The site on this thioredoxin family protein from Ruminococcus poses a mixed chemical problem. It is built mostly from loops, which expose a tryptophan and other nonpolar side chains beside backbone groups able to form hydrogen bonds. A binder has to fit the greasy surfaces without leaving the polar groups stranded.

Target sequence: MLLLPVIEIRGNSKEIFNNKDLYIVDFYASWCNPCKILLPTIEEVGRKENITIYKCNIDDNTELTKNFHIMSVPTLVFVKDGQEMKRLSGVHSKDEILTEYYSLRDSEL

The starting design, an 84-residue minibinder: MSKEEKARRVAREALKLVQEASDPEVGISREEIRRRAVAIFDEVGASEEDRRNLLRQLDEMLEDGNHQIGLGWLYRLEDIIENQ

Predicted structure:
């Protein structure tokens, strides 16, 4: 049985920084309508591309949200080796998200 | 009302306004959104400069609401209350 690649973060967990691979943090809020619009895309990207995506509800992870200086929701933060590499604010298509992800994965070429 | 209780109530009012303003099924008019925003500003005692900036941010948020929801005016309202 495979681990689900879309993982909800709880309680300002710092364990995401132990992950040295390239991953995405999706900062969202339950009251955020564009976040609801983005959700199916996030689940498709995670499941079909087997990309690790941490879901971070800003109301449940206030310290993480402030530490990343999140100024709008949804915001996708691309993290590699524990460092923020790029962020996308707002609703984006699957193709836009994948373009950024694979560009960052391949940037060591 | 304690400072903390006031902050929580204002935060709930602000969040409810954002949710309704961004939900096409609610259909709230721009005039009603503005009236509710001004009522919040009155309650927290926002300065004239803050009112101008917060209204601008609200307008930007509403025009961009299918794409993203800005958090700046919620953060600023929280700050105003804490410094009362």
């Amino acid at each position: 049985m495979l681990l689900l690649p879309v993982i909800e973060i709880r309680g300002n967990s710092k364990e995401i920084f132990n992950n040295k691979d390239l991953y995405i943090v999706d900062f969202y809020a339950s009251w955020c309508n564009p976040c609801k619009i983005l959700l199916p895309t996030i689940e498709e990207v995670g499941r079909k591309e087997n990309i690790t995506i941490y879901k971070c509800n800003i109301d449940d992870n206030t310290e993480l949200t402030k530490n990343f200086h999140i100024m709008s929701v949804p915001t996708l933060v691309f993290v590699k080796d524990g460092q923020e590499m790029k962020r996308l604010s707002g609703v984006h298509s699957k193709d836009e998200i994948l373009t950024e992800y694979y560009s960052l994965r391949d940037s060591e070429l | 009302m304690s400072k903390e209780e006031k902050a929580r109530r204002v935060a709930r009012e602000a969040l409810k306004l954002v949710q309704e303003a961004s939900d096409p099924e609610v259909g709230i008019s721009r005039e009603e959104i503005r009236r509710r925003a001004v009522a919040i500003f009155d309650e927290v005692g926002a300065s004239e400069e803050d009112r101008r900036n917060l209204l601008r941010q609200l307008d930007e948020m509403l025009e961009d609401g299918n794409h993203q929801i800005g958090l700046g005016w919620l953060y600023r309202l929280e700050d105003i209350i804490e410094n009362q």

All structures and binding outcomes here are computer predictions, not measurements. Mutations are always in the binder, and each variant is compared with the parent sequence, the best design up to that point.

## Variant 1

Problem: Binder A21 and E43 make no steady contact with the target. What does A21I + E43V do?

Solution: The pair is predicted to boost binding and enters the parent sequence. Neither new residue engages the target, so contacts do not explain the gain.

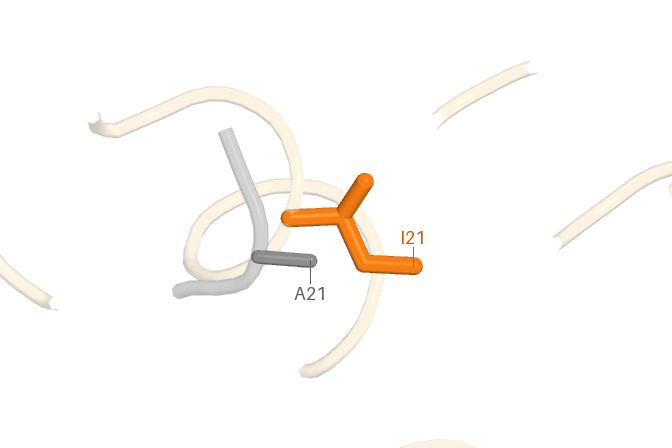
Position 21 with A21I, and no target residue near enough to draw; close-ups show old side chains in gray, new ones in orange and target residues in blue. In every panel, a dashed line is a polar contact in that particular model; a bond that most other predictions lack is treated as absent in the text.

## Variant 2

Problem: Binder L15 rests on target W31, while L71 nestles among target W31, I58, I70, M71, S72 and V73. How does L15K + L71W fare?

Solution: It comes out far behind in the prediction. K15 forms a salt bridge with target D59, and W71 keeps most of the leucine's partners, but both positions lose W31. Lost nonpolar packing may outweigh the new charge pair.

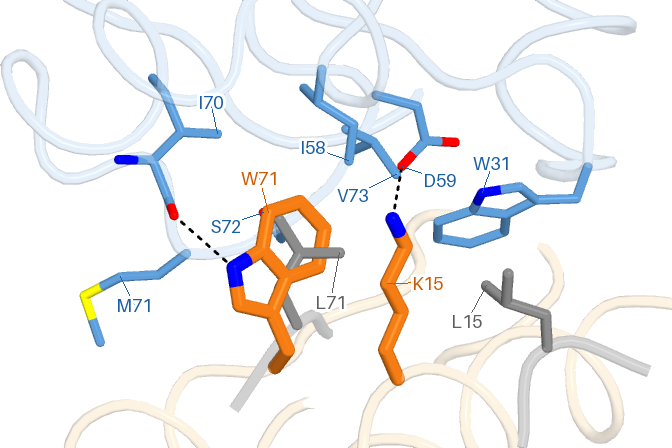
L15K + L71W beside target W31, I58, D59 and I70 to V73.

## Variant 3

Problem: Binder D64 has no lasting target contact. Does removing its charge with D64Q matter?

Solution: Predicted binding is essentially unchanged, and the parent sequence stays. Q64 also remains clear of the target, although binder N66 picks up target I37 and binder I69 picks up target C32.

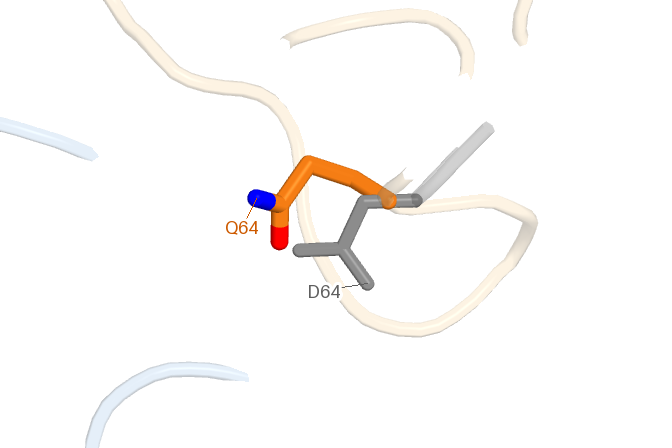
D64Q, with no target residue in range.

## Variant 4

Problem: Binder L71 sits in a largely nonpolar hollow and shares a backbone hydrogen bond with target M71. What follows from L71Q?

Solution: The mutation is expected to hurt badly. No reliable binding arrangement emerges, probably because a polar amide is costly to bury among side chains such as target I58 and V73.

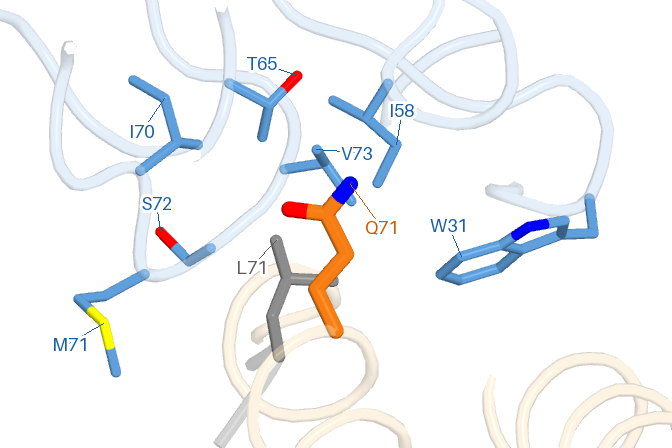
L71Q laid onto the earlier pose, among target W31, I58, T65 and I70 to V73.

## Variant 5

Problem: The backbone of binder S22 hydrogen-bonds to target N33. What is the effect of S22R?

Solution: Predicted binding diminishes sharply, and the binder's placement becomes uncertain. Arginine may be too large for this spot.

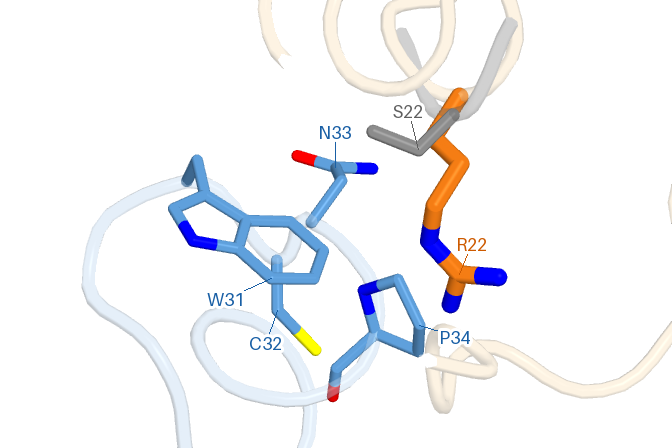
S22R superimposed on the earlier pose, near target W31 to P34.

## Variant 6

Problem: Binder L15 and V18 lie against target W31, and Q68 hydrogen-bonds to target S72. How does L15R + V18R + Q68M compare?

Solution: The prediction puts it far behind. Both arginines touch W31, and R15 pairs with target D59. M68 contacts target S72, S89 and G90 but lacks the hydrogen bond. Charge around the tryptophan could be responsible, as could the missing bond.

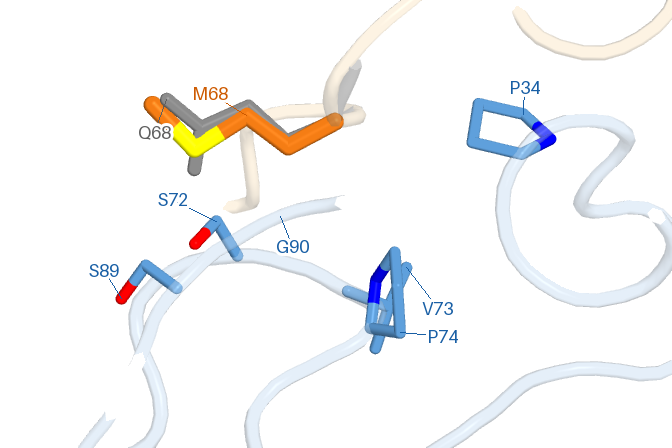
Q68M with target P34, S72 to P74, S89 and G90.

## Variant 7

Problem: Binder L15 leans on target W31. What happens with an aromatic ring there, L15Y?

Solution: Binding is predicted to diminish greatly, with no dependable model of the complex. Tyrosine's larger, rigid side chain may not fit where leucine does.

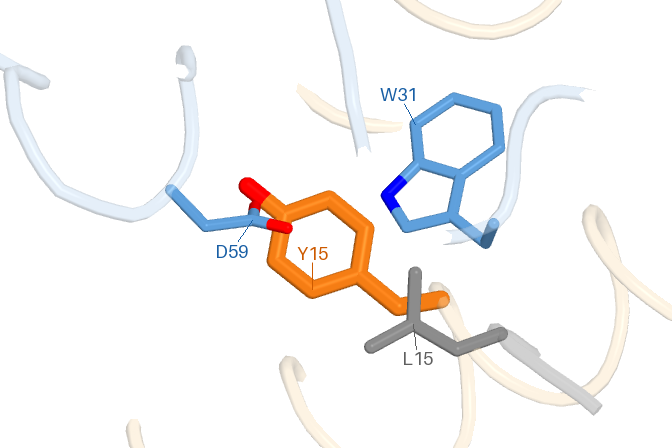
L15Y near target W31 and D59.

## Variant 8

Problem: Binder L15 contacts target W31, and S22 bonds through its backbone to target N33. What about L15E + S22N?

Solution: This variant comes out behind in the prediction. E15 touches and hydrogen-bonds to W31 but lies near the like-charged target D59, while N22 only grazes N33. Binder H67 also loses hydrogen bonds to target S89 and V91. Repulsion is one plausible cause among several.

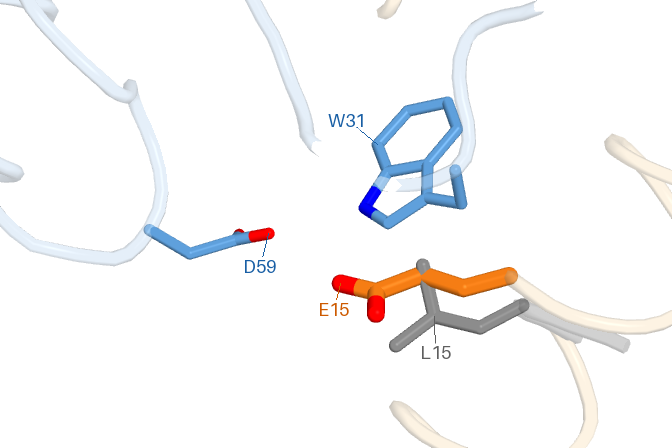
L15E beside target W31 and D59.

## Variant 9

Problem: Binder Y75 covers target M71 and hydrogen-bonds to the backbone of target I70. Where does Y75R lead?

Solution: It is expected to hurt severely, and no trustworthy pose remains. Arginine can donate hydrogen bonds, but it probably cannot reproduce the ring's fit against methionine.

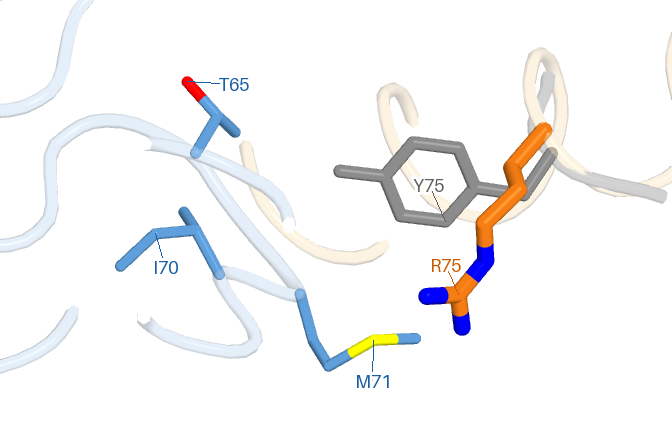
Y75R placed on the earlier pose, near target T65, I70 and M71.

## Variant 10

Problem: Binder V18 and L74 touch target W31, and L71 fills the neighboring hollow. What does V18T + L71R + L74I do?

Solution: The trio falls far behind in the prediction, without a credible pose. Burying a charge at position 71 is a likely cause, in keeping with L71Q, though the other mutations may contribute.

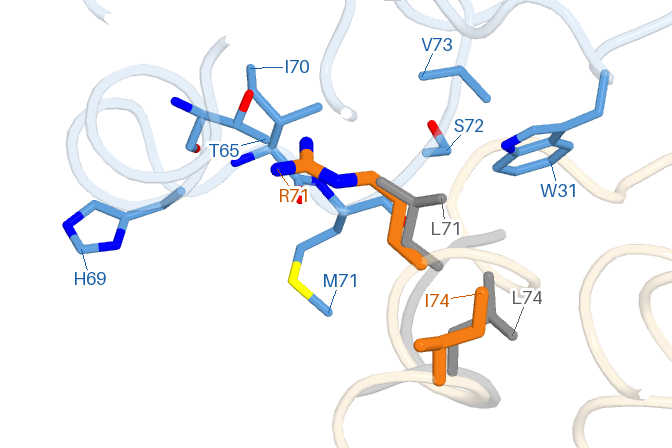
L71R + L74I laid onto the earlier pose, with target W31, T65 and H69 to V73.

## Variant 11

Problem: Binder I69 fits against target W31 and P34, and its backbone bonds to that of target V73. How does I69H fare?

Solution: A large loss of binding is predicted, and the complex cannot be modelled with confidence. A flat, polar ring seems a poor match for this nonpolar niche.

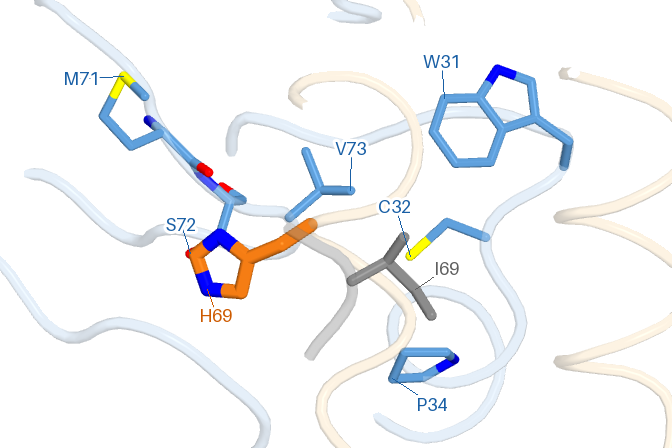
I69H on the earlier pose, near target W31, C32, P34 and M71 to V73.

## Variant 12

Problem: Binder P24 brushes target N33, and Q68 hydrogen-bonds to target S72. What comes of P24R + Q68W?

Solution: The pair is expected to hurt. R24 finds no steady partner, and W68 only skims the surface, without the S72 bond. Binder V18 loses target W31, and binder H67 loses its bond to target S89, suggesting a disturbed fit.

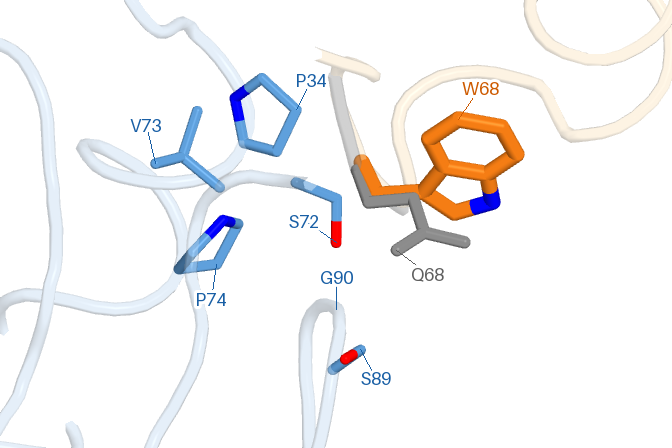
Q68W with target P34, S72 to P74, S89 and G90.

## Variant 13

Problem: Binder G65 makes only slight contact with target P34. What is the effect of G65R?

Solution: It is predicted to boost binding greatly and joins the parent sequence. R65 itself still only grazes P34. Elsewhere, binder S22 gains a hydrogen bond to the backbone of target N33, P24 settles against N33, and L71 loses target W31. The benefit may be indirect, perhaps because replacing flexible glycine steadies the helix.

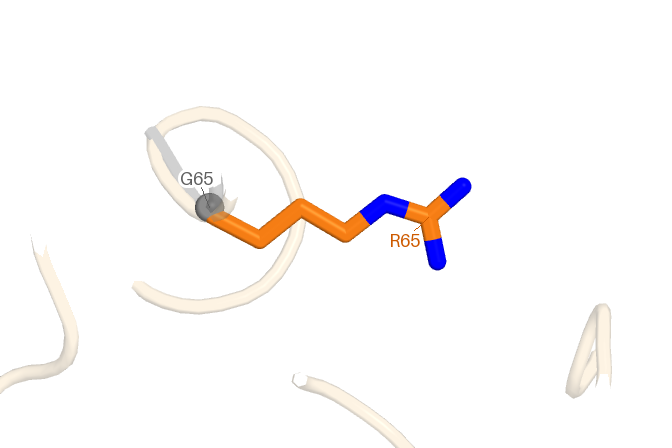
G65R, with no target residue near enough to show.

## Variant 14

Problem: Binder L62 has no steady target contact. Does shortening it with L62V matter?

Solution: The variant comes out far behind in the prediction. V62 stays off the target, but other contacts shift: binder L71 and L74 gain target W31, while S22 loses a bond to it, P24 loses target N33 and H67 loses target G90. Altered packing within the binder may be responsible.

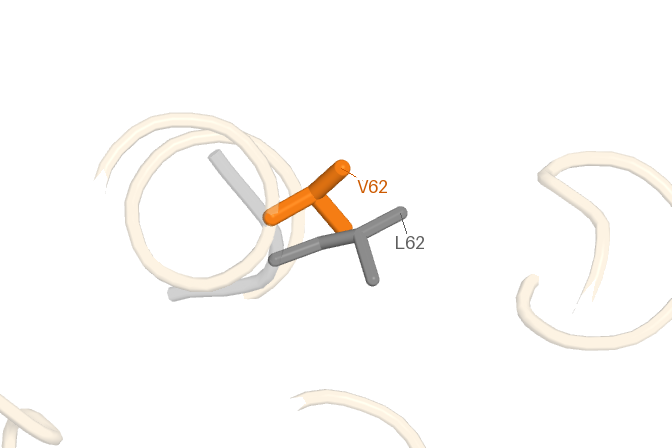
L62V, with no target residue nearby.

## Variant 15

Problem: Binder I69 meets target W31 and P34. How does its isomer, I69L, compare?

Solution: Binding is predicted to diminish. L69 keeps both contacts and the backbone bond to target V73, and even adds target C32. Side-chain shape apparently matters beyond which residues are touched.

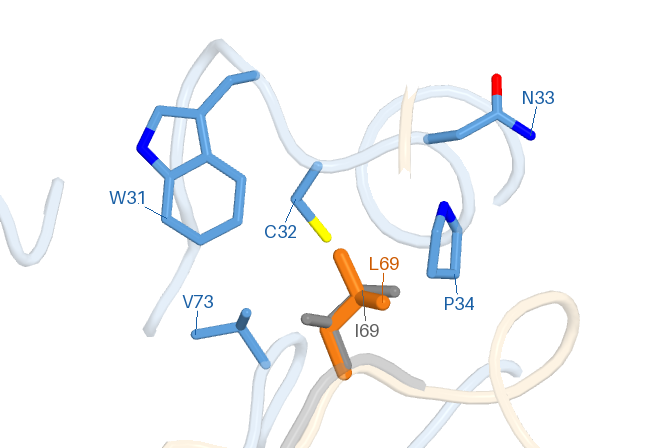
I69L beside target W31 to P34 and V73.

## Variant 16

Problem: Binder L71 lies against target I58 and I70 to V73, while E78 lightly touches target K66. What does L71M + E78R do?

Solution: It is expected to hurt greatly, leaving no reliable pose. Methionine may fit the hollow less well, or R78 may repel K66; this variant cannot separate the two.

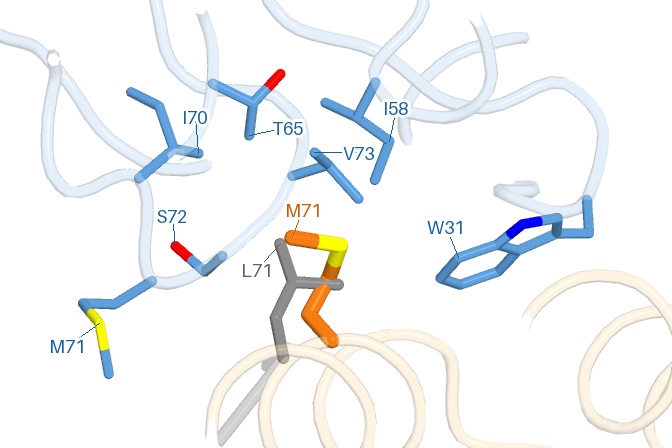
L71M among target W31, I58, T65 and I70 to V73.

## Variant 17

Problem: Binder I69 sits between target W31 and P34. What happens with one carbon fewer, I69V?

Solution: The prediction places it behind the parent sequence. V69 retains the same partners and backbone bond, but presumably fills the space less completely.

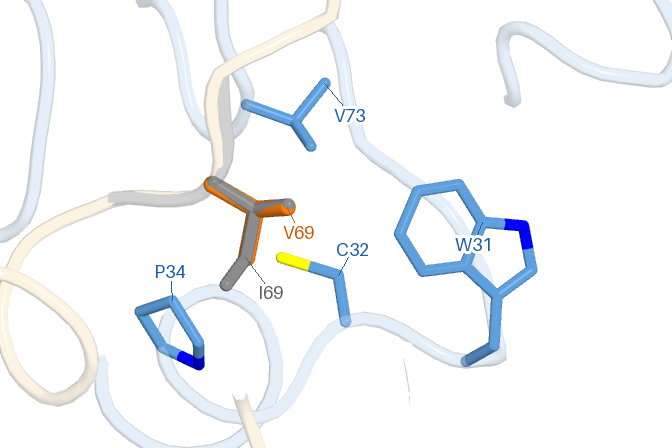
I69V with target W31, C32, P34 and V73.

## Variant 18

Problem: Binder D59 and L62 lack steady target contacts, and G70 brushes target M71 and S72. How does D59E + L62V + G70D fare?

Solution: It comes out ahead in the prediction and becomes the parent sequence. E59 and V62 stay off the target, and D70 touches as lightly as glycine did, so contacts offer no explanation. Since L62V alone is predicted to hurt, its companions apparently offset or alter its effect.

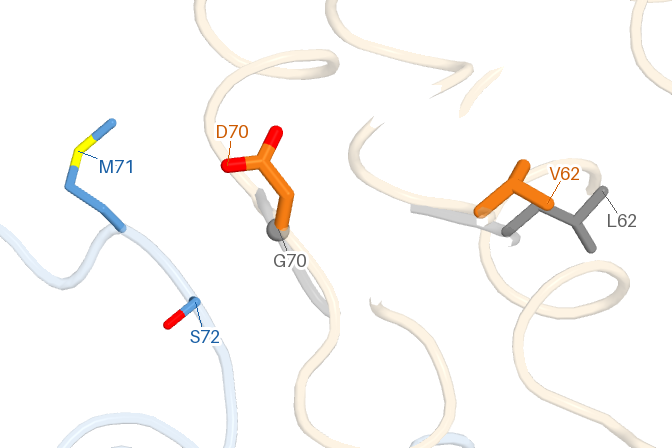
L62V + G70D, with target M71 and S72.

## Variant 19

Problem: Binder H67 hydrogen-bonds to the backbone of target S89 and V91, I69 contacts target W31 and P34, and D70 grazes target M71 and S72. What follows from H67F + I69V + D70L?

Solution: Predicted binding drops steeply, and no convincing pose is found. Phenylalanine cannot make histidine's side-chain hydrogen bonds, and I69V is unfavorable alone, but the blame cannot be apportioned.

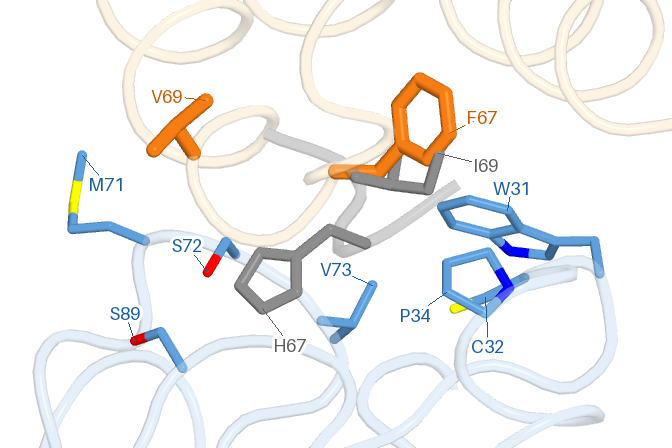
H67F + I69V laid onto the earlier pose, near target W31, C32, P34, M71 to V73 and S89.

## What the target wants

The best design overall is variant 18, which carries A21I + E43V + D59E + L62V + G65R + G70D. It comes out far ahead of the start in the prediction, with a confidently modelled interface.

Final sequence: MSKEEKARRVAREALKLVQEISDPEVGISREEIRRRAVAIFDVVGASEEDRRNLLRQLEEMVEDRNHQIDLGWLYRLEDIIENQ

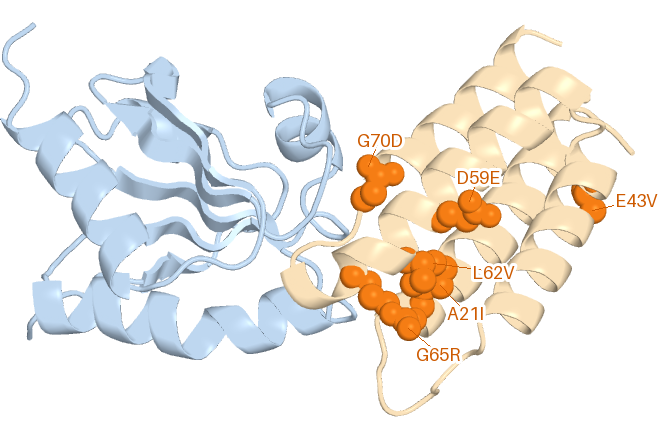
The final complex, with the target pale blue, the binder pale orange and side chains that differ from the start as orange spheres.

The predictions favor closely fitted nonpolar side chains around target W31. Binder L15, V18 and Q19 lie against it, I69 spans W31 and P34, and L71 fills the hollow by target I58 and V73. Isoleucine at 69 does better than leucine, valine or histidine, and every variant replacing L15 or L71 falls behind.

Around this core, the favored design keeps its polar anchors. Binder H67 and Y75 hydrogen-bond to the target backbone, Q68 bonds to target S72, and the small S22 bonds to the backbone of target W31 and N33. Binder E78 forms a salt bridge with target K66, and the backbones of binder 67, 69 and 71 pair with target V91, V73 and M71.

The predictions argue against polar side chains at binder 69 or 71, arginine at 22 or 75, and trading L15 for a ring or a salt bridge. The gains come from positions with little or no target contact, most clearly G65R, though such positions can also do harm, as L62V alone suggests.